Interviewer: What chemical problem does this site on bacterial DNA polymerase IV pose?

Designer: It is a helical surface where proline, methionine and alanine lie among arginines and a lysine. A binder has to cover nonpolar groups while accommodating the positive charges right beside them. All structures and binding changes here are a model's predictions, not measurements.

Interviewer: The target sequence is: MTEEQDLAQIIRQAPNSRSSLPVSKLRGVPPRVRMALKARRISSCGQLLRAAGKAEWRASLAELTGIDPALLTTLVQRADMSRIRGVGAIFGMMLEDLGIRDVQTLAVQDPAELHERLRRYNQRMRLARRSPTPEEVADWIAQARQLEPLVTY

The starting design, a 70-residue minibinder, is: QPSYEEVMLRVIEWLLANNTEATDEQRARFEAVRDAYKDGVGELPELTDEDHELALKADDDLEAAEAAAQ

Predicted starting complex, target first:
């Protein structure tokens, strides 16, 4: 199938859960990049994941749009993490800093260990007014374990 | 699917006809981009983040106007 036909098919087949979150709500989307994605009819996180979750489709999208491939990967990862309820921008940034950048990586974390890592990180960096609770971290991991992996490399 | 150039051309023409907030400098850059995309000649300026925010707003407004017309 042609690359365009593959992308269209994927967009039609993806579930519509938290997929309606606008790409503009993701951290670090330059306006030029948002415009380039919008020109390809990608304005929501679900659309971005459907179009660019798989590594080969992401590479093709980067080529078609002129978006830096590393930046596109980061945005796809942030769209993936946005599927987890209760992870706001600050907690998401802390997770990224600890190397947890996609749902699959979050799903394999030990809840008690990750909670302690986040607590110590926030005490040192003071990114959030409060650290996430153990219950919140356990819930994020439980959500991640139930979600389909969408991002490949 | 329309190309980035096609989308930007439509959006910039709408913006130039309808936007009252752009500065003279911003309008000049949009006009240069329009001319470059339309005719394939001239210098293609690099748009600022502020320029792109205006273009994004214009695109939203254009979509709303097209929806209302249908």

How do they meet?

Designer: On the binder's first helix, Y4, V7 and M8 cover target M35, A36 and A39. On its third, D49, H52, E53 and L56 gather around target P31, while D59 and D60 form salt bridges with target K38. Each trial mutates the template, meaning the best binder design so far.

Interviewer: What would you expect P2L with Y4L to do to binding?

Designer: Probably weaken it. In the template, P2 in the opening loop grazes target R40, and Y4 rests on target M35 and A36. The variant has no reliable pose. Losing proline's rigidity or tyrosine's broad ring could matter, but this trial cannot separate them.

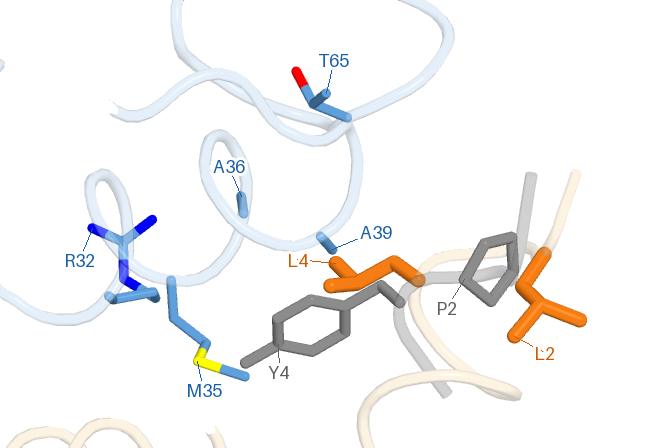
Binder mutations Y4L and P2L, with old side chains gray, new ones orange, and target residues including M35, A36 and A39 blue. The close-ups each come from a single predicted structure, whose polar contacts are dashed; the text follows the consensus of the predictions, so the two can differ.

Interviewer: Is the binder worse than the template after M8I and E63K?

Designer: Yes, it is predicted to bind worse. M8 on the first helix lies against target M35, and E63 on the third just reaches target K38. The new contacts are uncertain, though a lysine might repel K38, and branched isoleucine may fit less easily than flexible methionine.

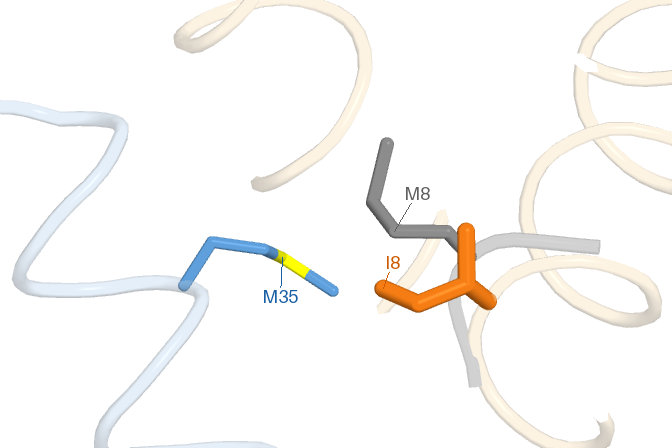
M8I laid onto the template's pose, with target M35.

Interviewer: Should Q1E with L56R be considered a downgrade?

Designer: Yes, a predicted downgrade. The binder's terminal Q1 touches target R40, while L56 sits among target P31, R34 and M35. The variant cannot be placed with confidence. I suspect arginine suits that partly nonpolar, already positive patch poorly, although Q1E may contribute.

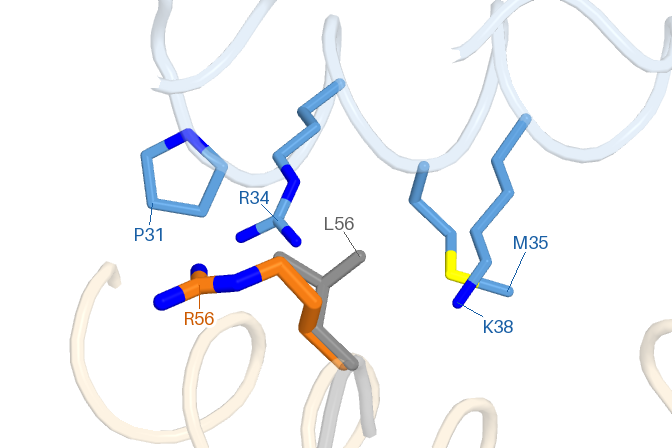
L56R overlaid on the earlier pose, with target P31, R34, M35 and K38.

Interviewer: What is the impact of Y4L with E53M?

Designer: Predicted binding is essentially unaffected, so the template stays. L4 trades tyrosine's packing on target M35 and A36 for glancing contacts with target A36, A39, R40 and T65. On the third helix, M53 meets target P31 as the glutamate does. Neither original side chain seems indispensable in this pairing.

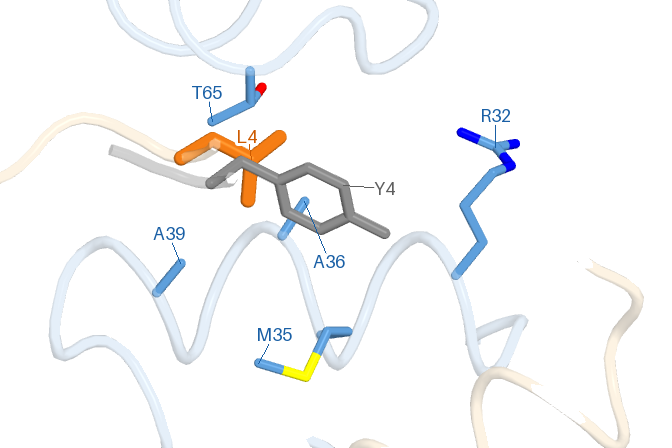
Y4L with target R32, M35, A36, A39 and T65.

Interviewer: Do H52R and E63L make a poorer binder?

Designer: Yes, a poorer one in the model. H52 lies against target P31 and R32, and E63 skims target K38. No dependable pose emerges, but the pair adds a positive charge and removes a negative one, plausibly unwelcome opposite a basic surface.

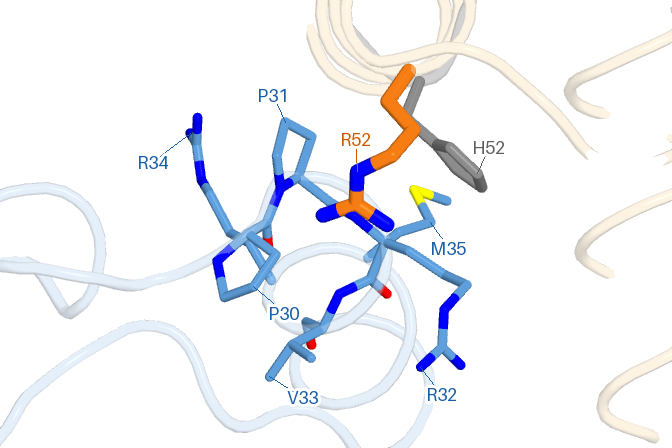
H52R on the earlier pose, with target residues P30 through M35.

Interviewer: What might A55L and E63Q do to binding, if anything?

Designer: They are predicted to strengthen it, and this becomes the template. Both sit on the third helix. A55 has no steady target contact, whereas L55 brushes target M35, and Q63 keeps the light touch on target K38. Elsewhere, binder Y4 exchanges target M35 for A39, and binder L56 gains target K38. The interface may be settling differently, though neither mutation can take the credit alone.

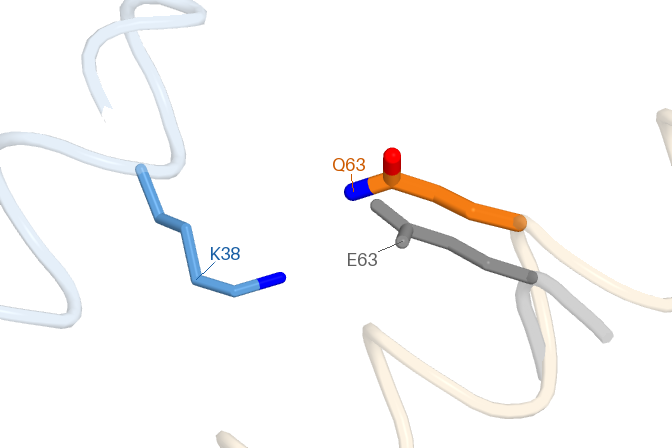
E63Q with target K38.

Interviewer: Does the design bind worse after E53A and D59S?

Designer: Yes, far worse, by prediction. E53 touches target P31, while D59 lies on target M35 and pairs with K38. The variant's placement is unresolved. Both replacements are smaller and neutral, so the third helix probably gives up packing and charge attraction together.

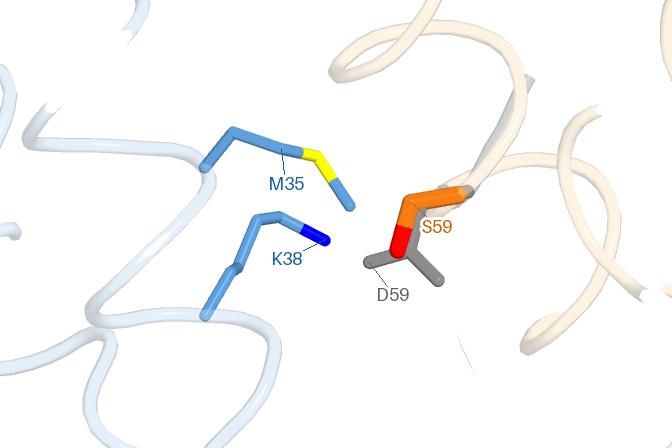
D59S on the earlier pose, with target M35 and K38.

Interviewer: Would H52Y with D59F count as a downgrade?

Designer: Yes, a large computed downgrade. The template's H52 meets target P31 and R32, and its D59 bridges to target K38. Phenylalanine cannot keep that salt bridge, but without a trustworthy pose I cannot tell whether that loss or either new ring is responsible.

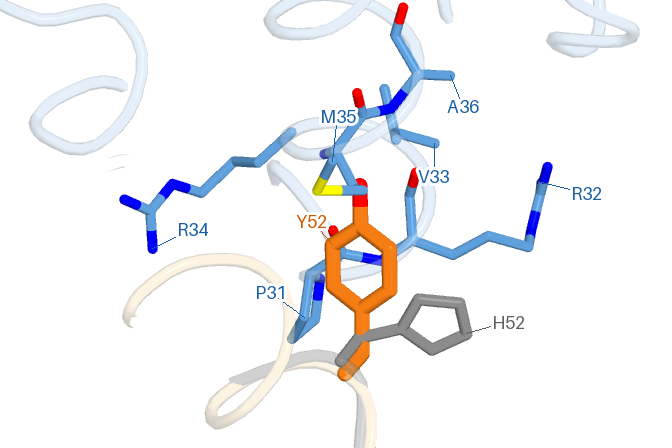
H52Y on the earlier pose, with target residues P31 through A36.

Interviewer: How do Q1G and E53T affect binding strength?

Designer: Modelled strength falls sharply. Q1 only grazes target R40 in this template, and E53 rests on target P31. Those contacts hardly explain so large a drop, and the new ones are uncertain. Threonine's weak preference for helices is one possible factor.

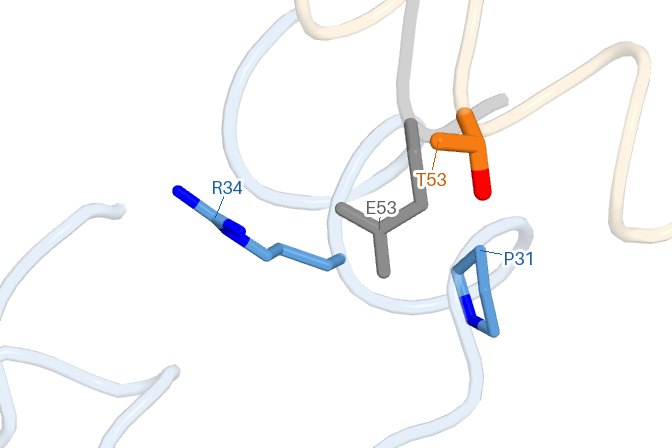
E53T with target P31 and R34.

Interviewer: Is the variant with L56Y and D59V a poorer binder?

Designer: Yes, it is expected to be much poorer. L56 nestles among target P31, R34, M35 and K38, and D59 pairs with that same lysine. No convincing arrangement appears. Tyrosine may be too bulky for leucine's place, while valine removes a charge and favors helices only weakly.

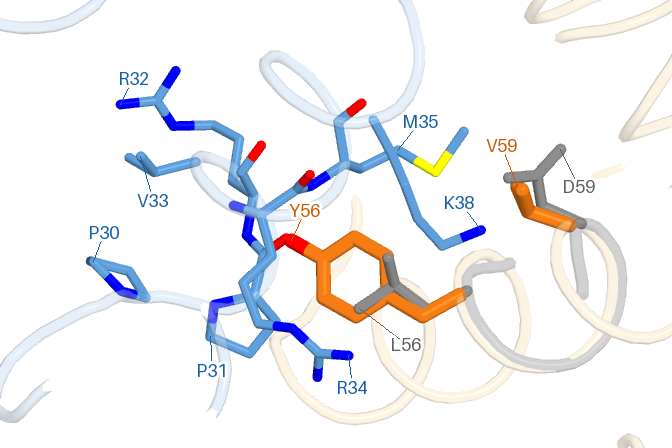
L56Y and D59V on the earlier pose, with target residues including P31, R34, M35 and K38.

Interviewer: What do you expect from D60N with Q63M?

Designer: Weaker predicted binding. On the third helix, D60 forms a salt bridge with target K38, which Q63 touches lightly. The variant's contacts are unknown, but asparagine keeps roughly aspartate's shape without its charge, so the lost ion pair is a reasonable suspect.

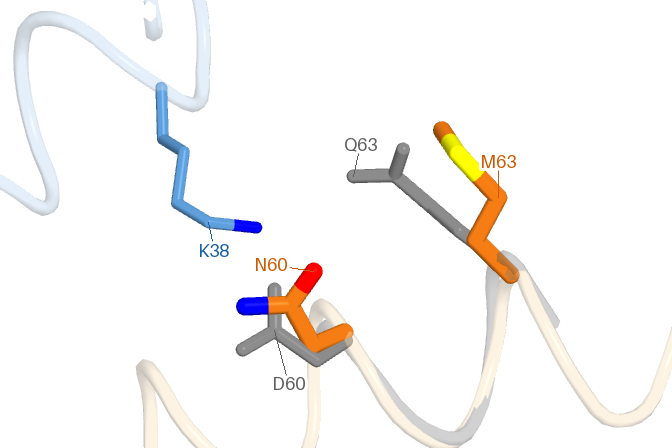
Q63M and D60N on the earlier pose, with target K38.

Interviewer: Is binding worse after Y4I and D59W?

Designer: Yes, much worse in the prediction. Y4 covers target A36 and A39, and D59 engages target M35 and K38. The variant finds no secure placement. Losing a ring on the first helix while swapping an acid for a very large ring on the third may disturb both sides of the interface.

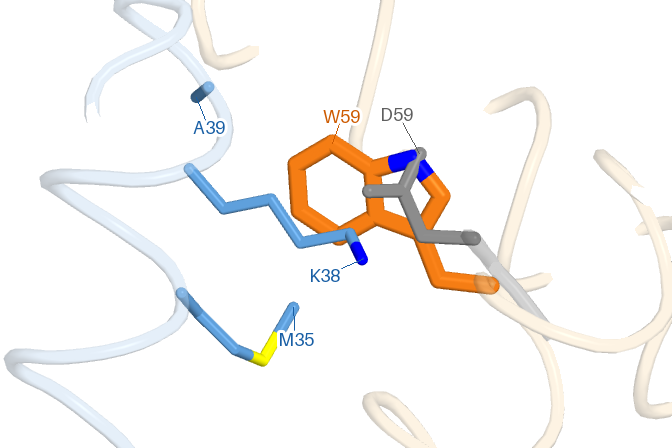
D59W with target M35, K38 and A39.

Interviewer: Is Q1M with H52W a step down?

Designer: No, the model makes it a lateral move, and neither mutation is kept. M1 lies more fully against target R40 than Q1 does. W52 keeps histidine's contacts with target P31 and R32 and adds M35, while binder L56 loses target K38. A large ring evidently can fit at position 52, but added contact need not bring a gain.

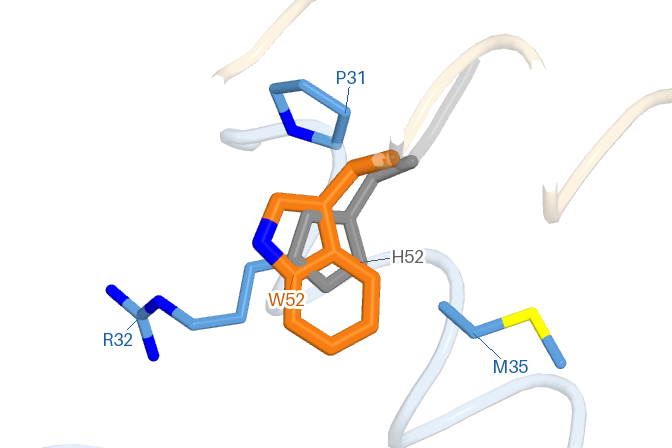
H52W with target P31, R32 and M35.

Interviewer: What impact do V33Y and H52Y have?

Designer: Predicted binding strength increases greatly, giving a new template. Y52 retains target P31 and R32 and extends to M35, plausibly covering more nonpolar surface than histidine. Binder position 33, on the second helix, has no steady target contact before or after, but might influence the fold. Since tryptophan reaches the same residues without a gain, and H52Y fares badly alongside D59F, the credit stays with the pair.

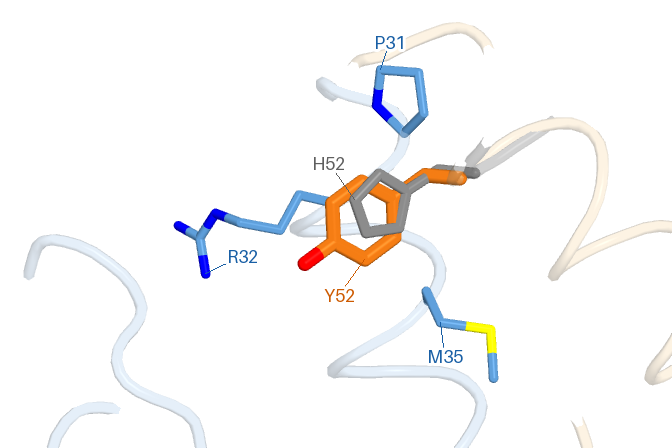
H52Y with target P31, R32 and M35.

Interviewer: Do L47M and D59H give a poorer binder than that template?

Designer: Yes, a far poorer one, as computed. L47 sits in a binder loop with no lasting target contact, while D59 meets target M35 and K38. The variant's pose is unreliable. Mostly neutral histidine would probably lose the salt bridge, and the loop mutation could have its own structural cost.

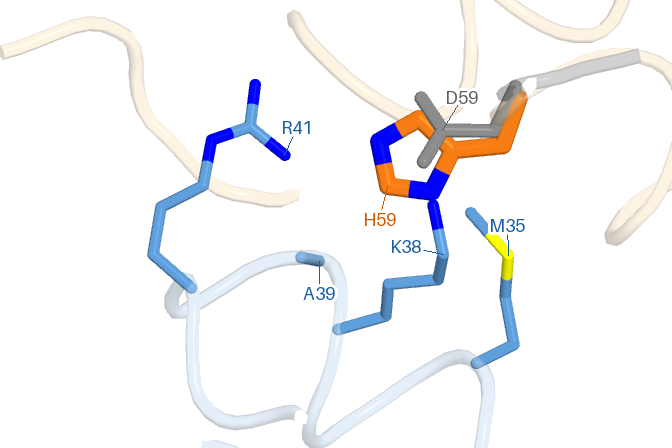
D59H on the earlier pose, with target M35, K38, A39 and R41.

Interviewer: What would D59F with Q63E do to binding?

Designer: Strengthen it, the model predicts, and both are carried forward. F59 gives up the salt bridge but lies across target M35, K38 and A39. Position 63 goes from touching target R41 to forming its own salt bridge with K38, and binder V11 gains contact with target M35. My inference is that E63 takes over the charge pairing, freeing position 59 for nonpolar packing. The earlier D59F variant lacks both E63 and Y33, however, so either could account for the difference.

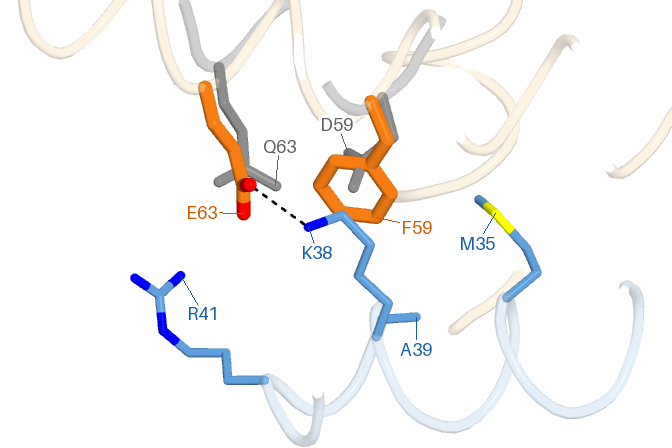
D59F and Q63E with target M35, K38, A39 and R41.

Interviewer: Is the binder worse after D49N and L56I?

Designer: Yes, its modelled binding is worse. On the third helix, N49 still touches target P31, and I56 meets target P31, R34 and M35 just as leucine does. The contacts do not explain the decline. The lost negative charge or isoleucine's branching near the backbone might.

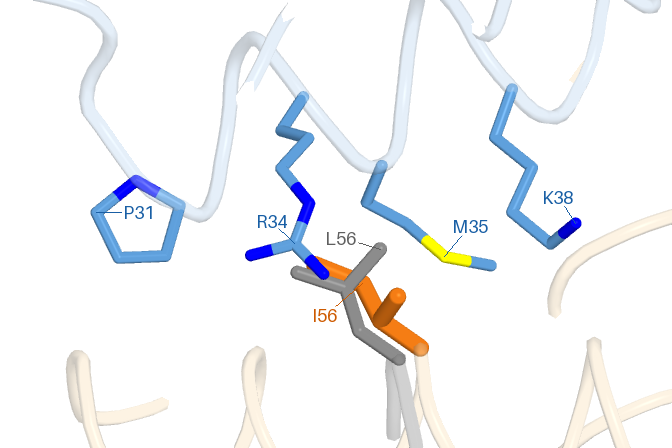
L56I with target P31, R34, M35 and K38.

Interviewer: Should we regard V7M with D60E as a downgrade?

Designer: Yes, a severe one in the prediction. V7 on the first helix sits against target A39, and D60 pairs with target K38. The variant has no credible pose. Both mutations keep the general chemistry but lengthen the side chain, suggesting that reach matters in at least one of these places.

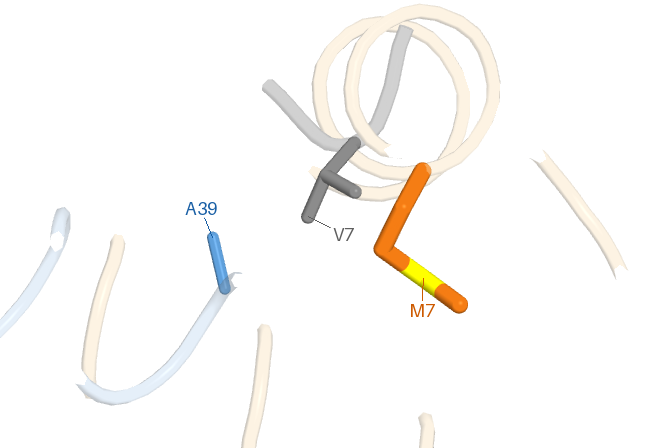
V7M on the earlier pose, with target A39.

Interviewer: What happens to binding strength with D60K and E63D?

Designer: It is predicted to drop steeply. Both template acids form salt bridges with target K38, and the variant cannot be positioned reliably. K60 would put a like charge beside that lysine, while the shorter D63 might struggle to reach it.

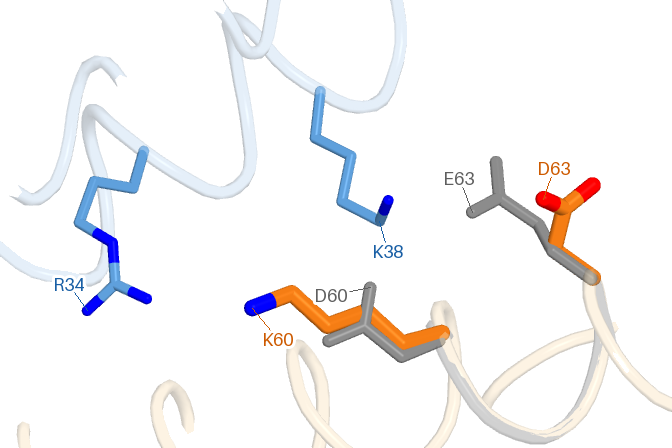
E63D and D60K on the earlier pose, with target R34 and K38.

Interviewer: Which design comes out best overall?

Designer: The one carrying V33Y, H52Y, A55L and D59F, with position 63 back at its original glutamate. It is predicted to bind far better than the start, and its interface is modelled with confidence.

Its sequence is: QPSYEEVMLRVIEWLLANNTEATDEQRARFEAYRDAYKDGVGELPELTDEDYELLLKAFDDLEAAEAAAQ

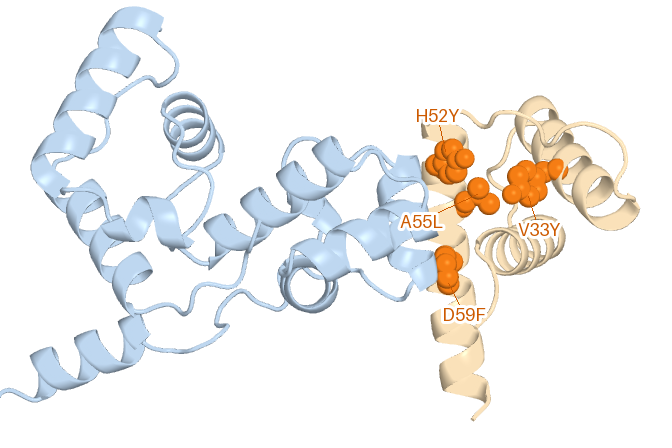
The whole final complex, with the target pale blue, the binder pale orange and side chains that differ from the start as orange spheres.

Interviewer: So what does this target want from a binder?

Designer: The predictions favor a nonpolar centre with acids along its edge. On the binder's third helix, aromatic Y52, aliphatic L56 and aromatic F59 cover the target from P31 to A39, all touching M35. The first helix adds Y4, M8 and V11 against that methionine and compact V7 against target A39, while the backbone of binder P2 hydrogen-bonds to target R40. Among the binder's acids, D60 and E63 pair with target K38, E53 pairs with target R34, and D49 rests on target P31. Binder Y33 and L55 arrive in favorable pairs, though their separate contributions are unknown.

The predictions disfavor variants that bring positive charges to this face, replace the leucine at 56, or change the aspartate at 60, with the caution that each such mutation comes with a partner. At binder position 59, they favor keeping aspartate except in one setting: phenylalanine, with both new tyrosines present and glutamate at 63 to share the target's lysine with D60.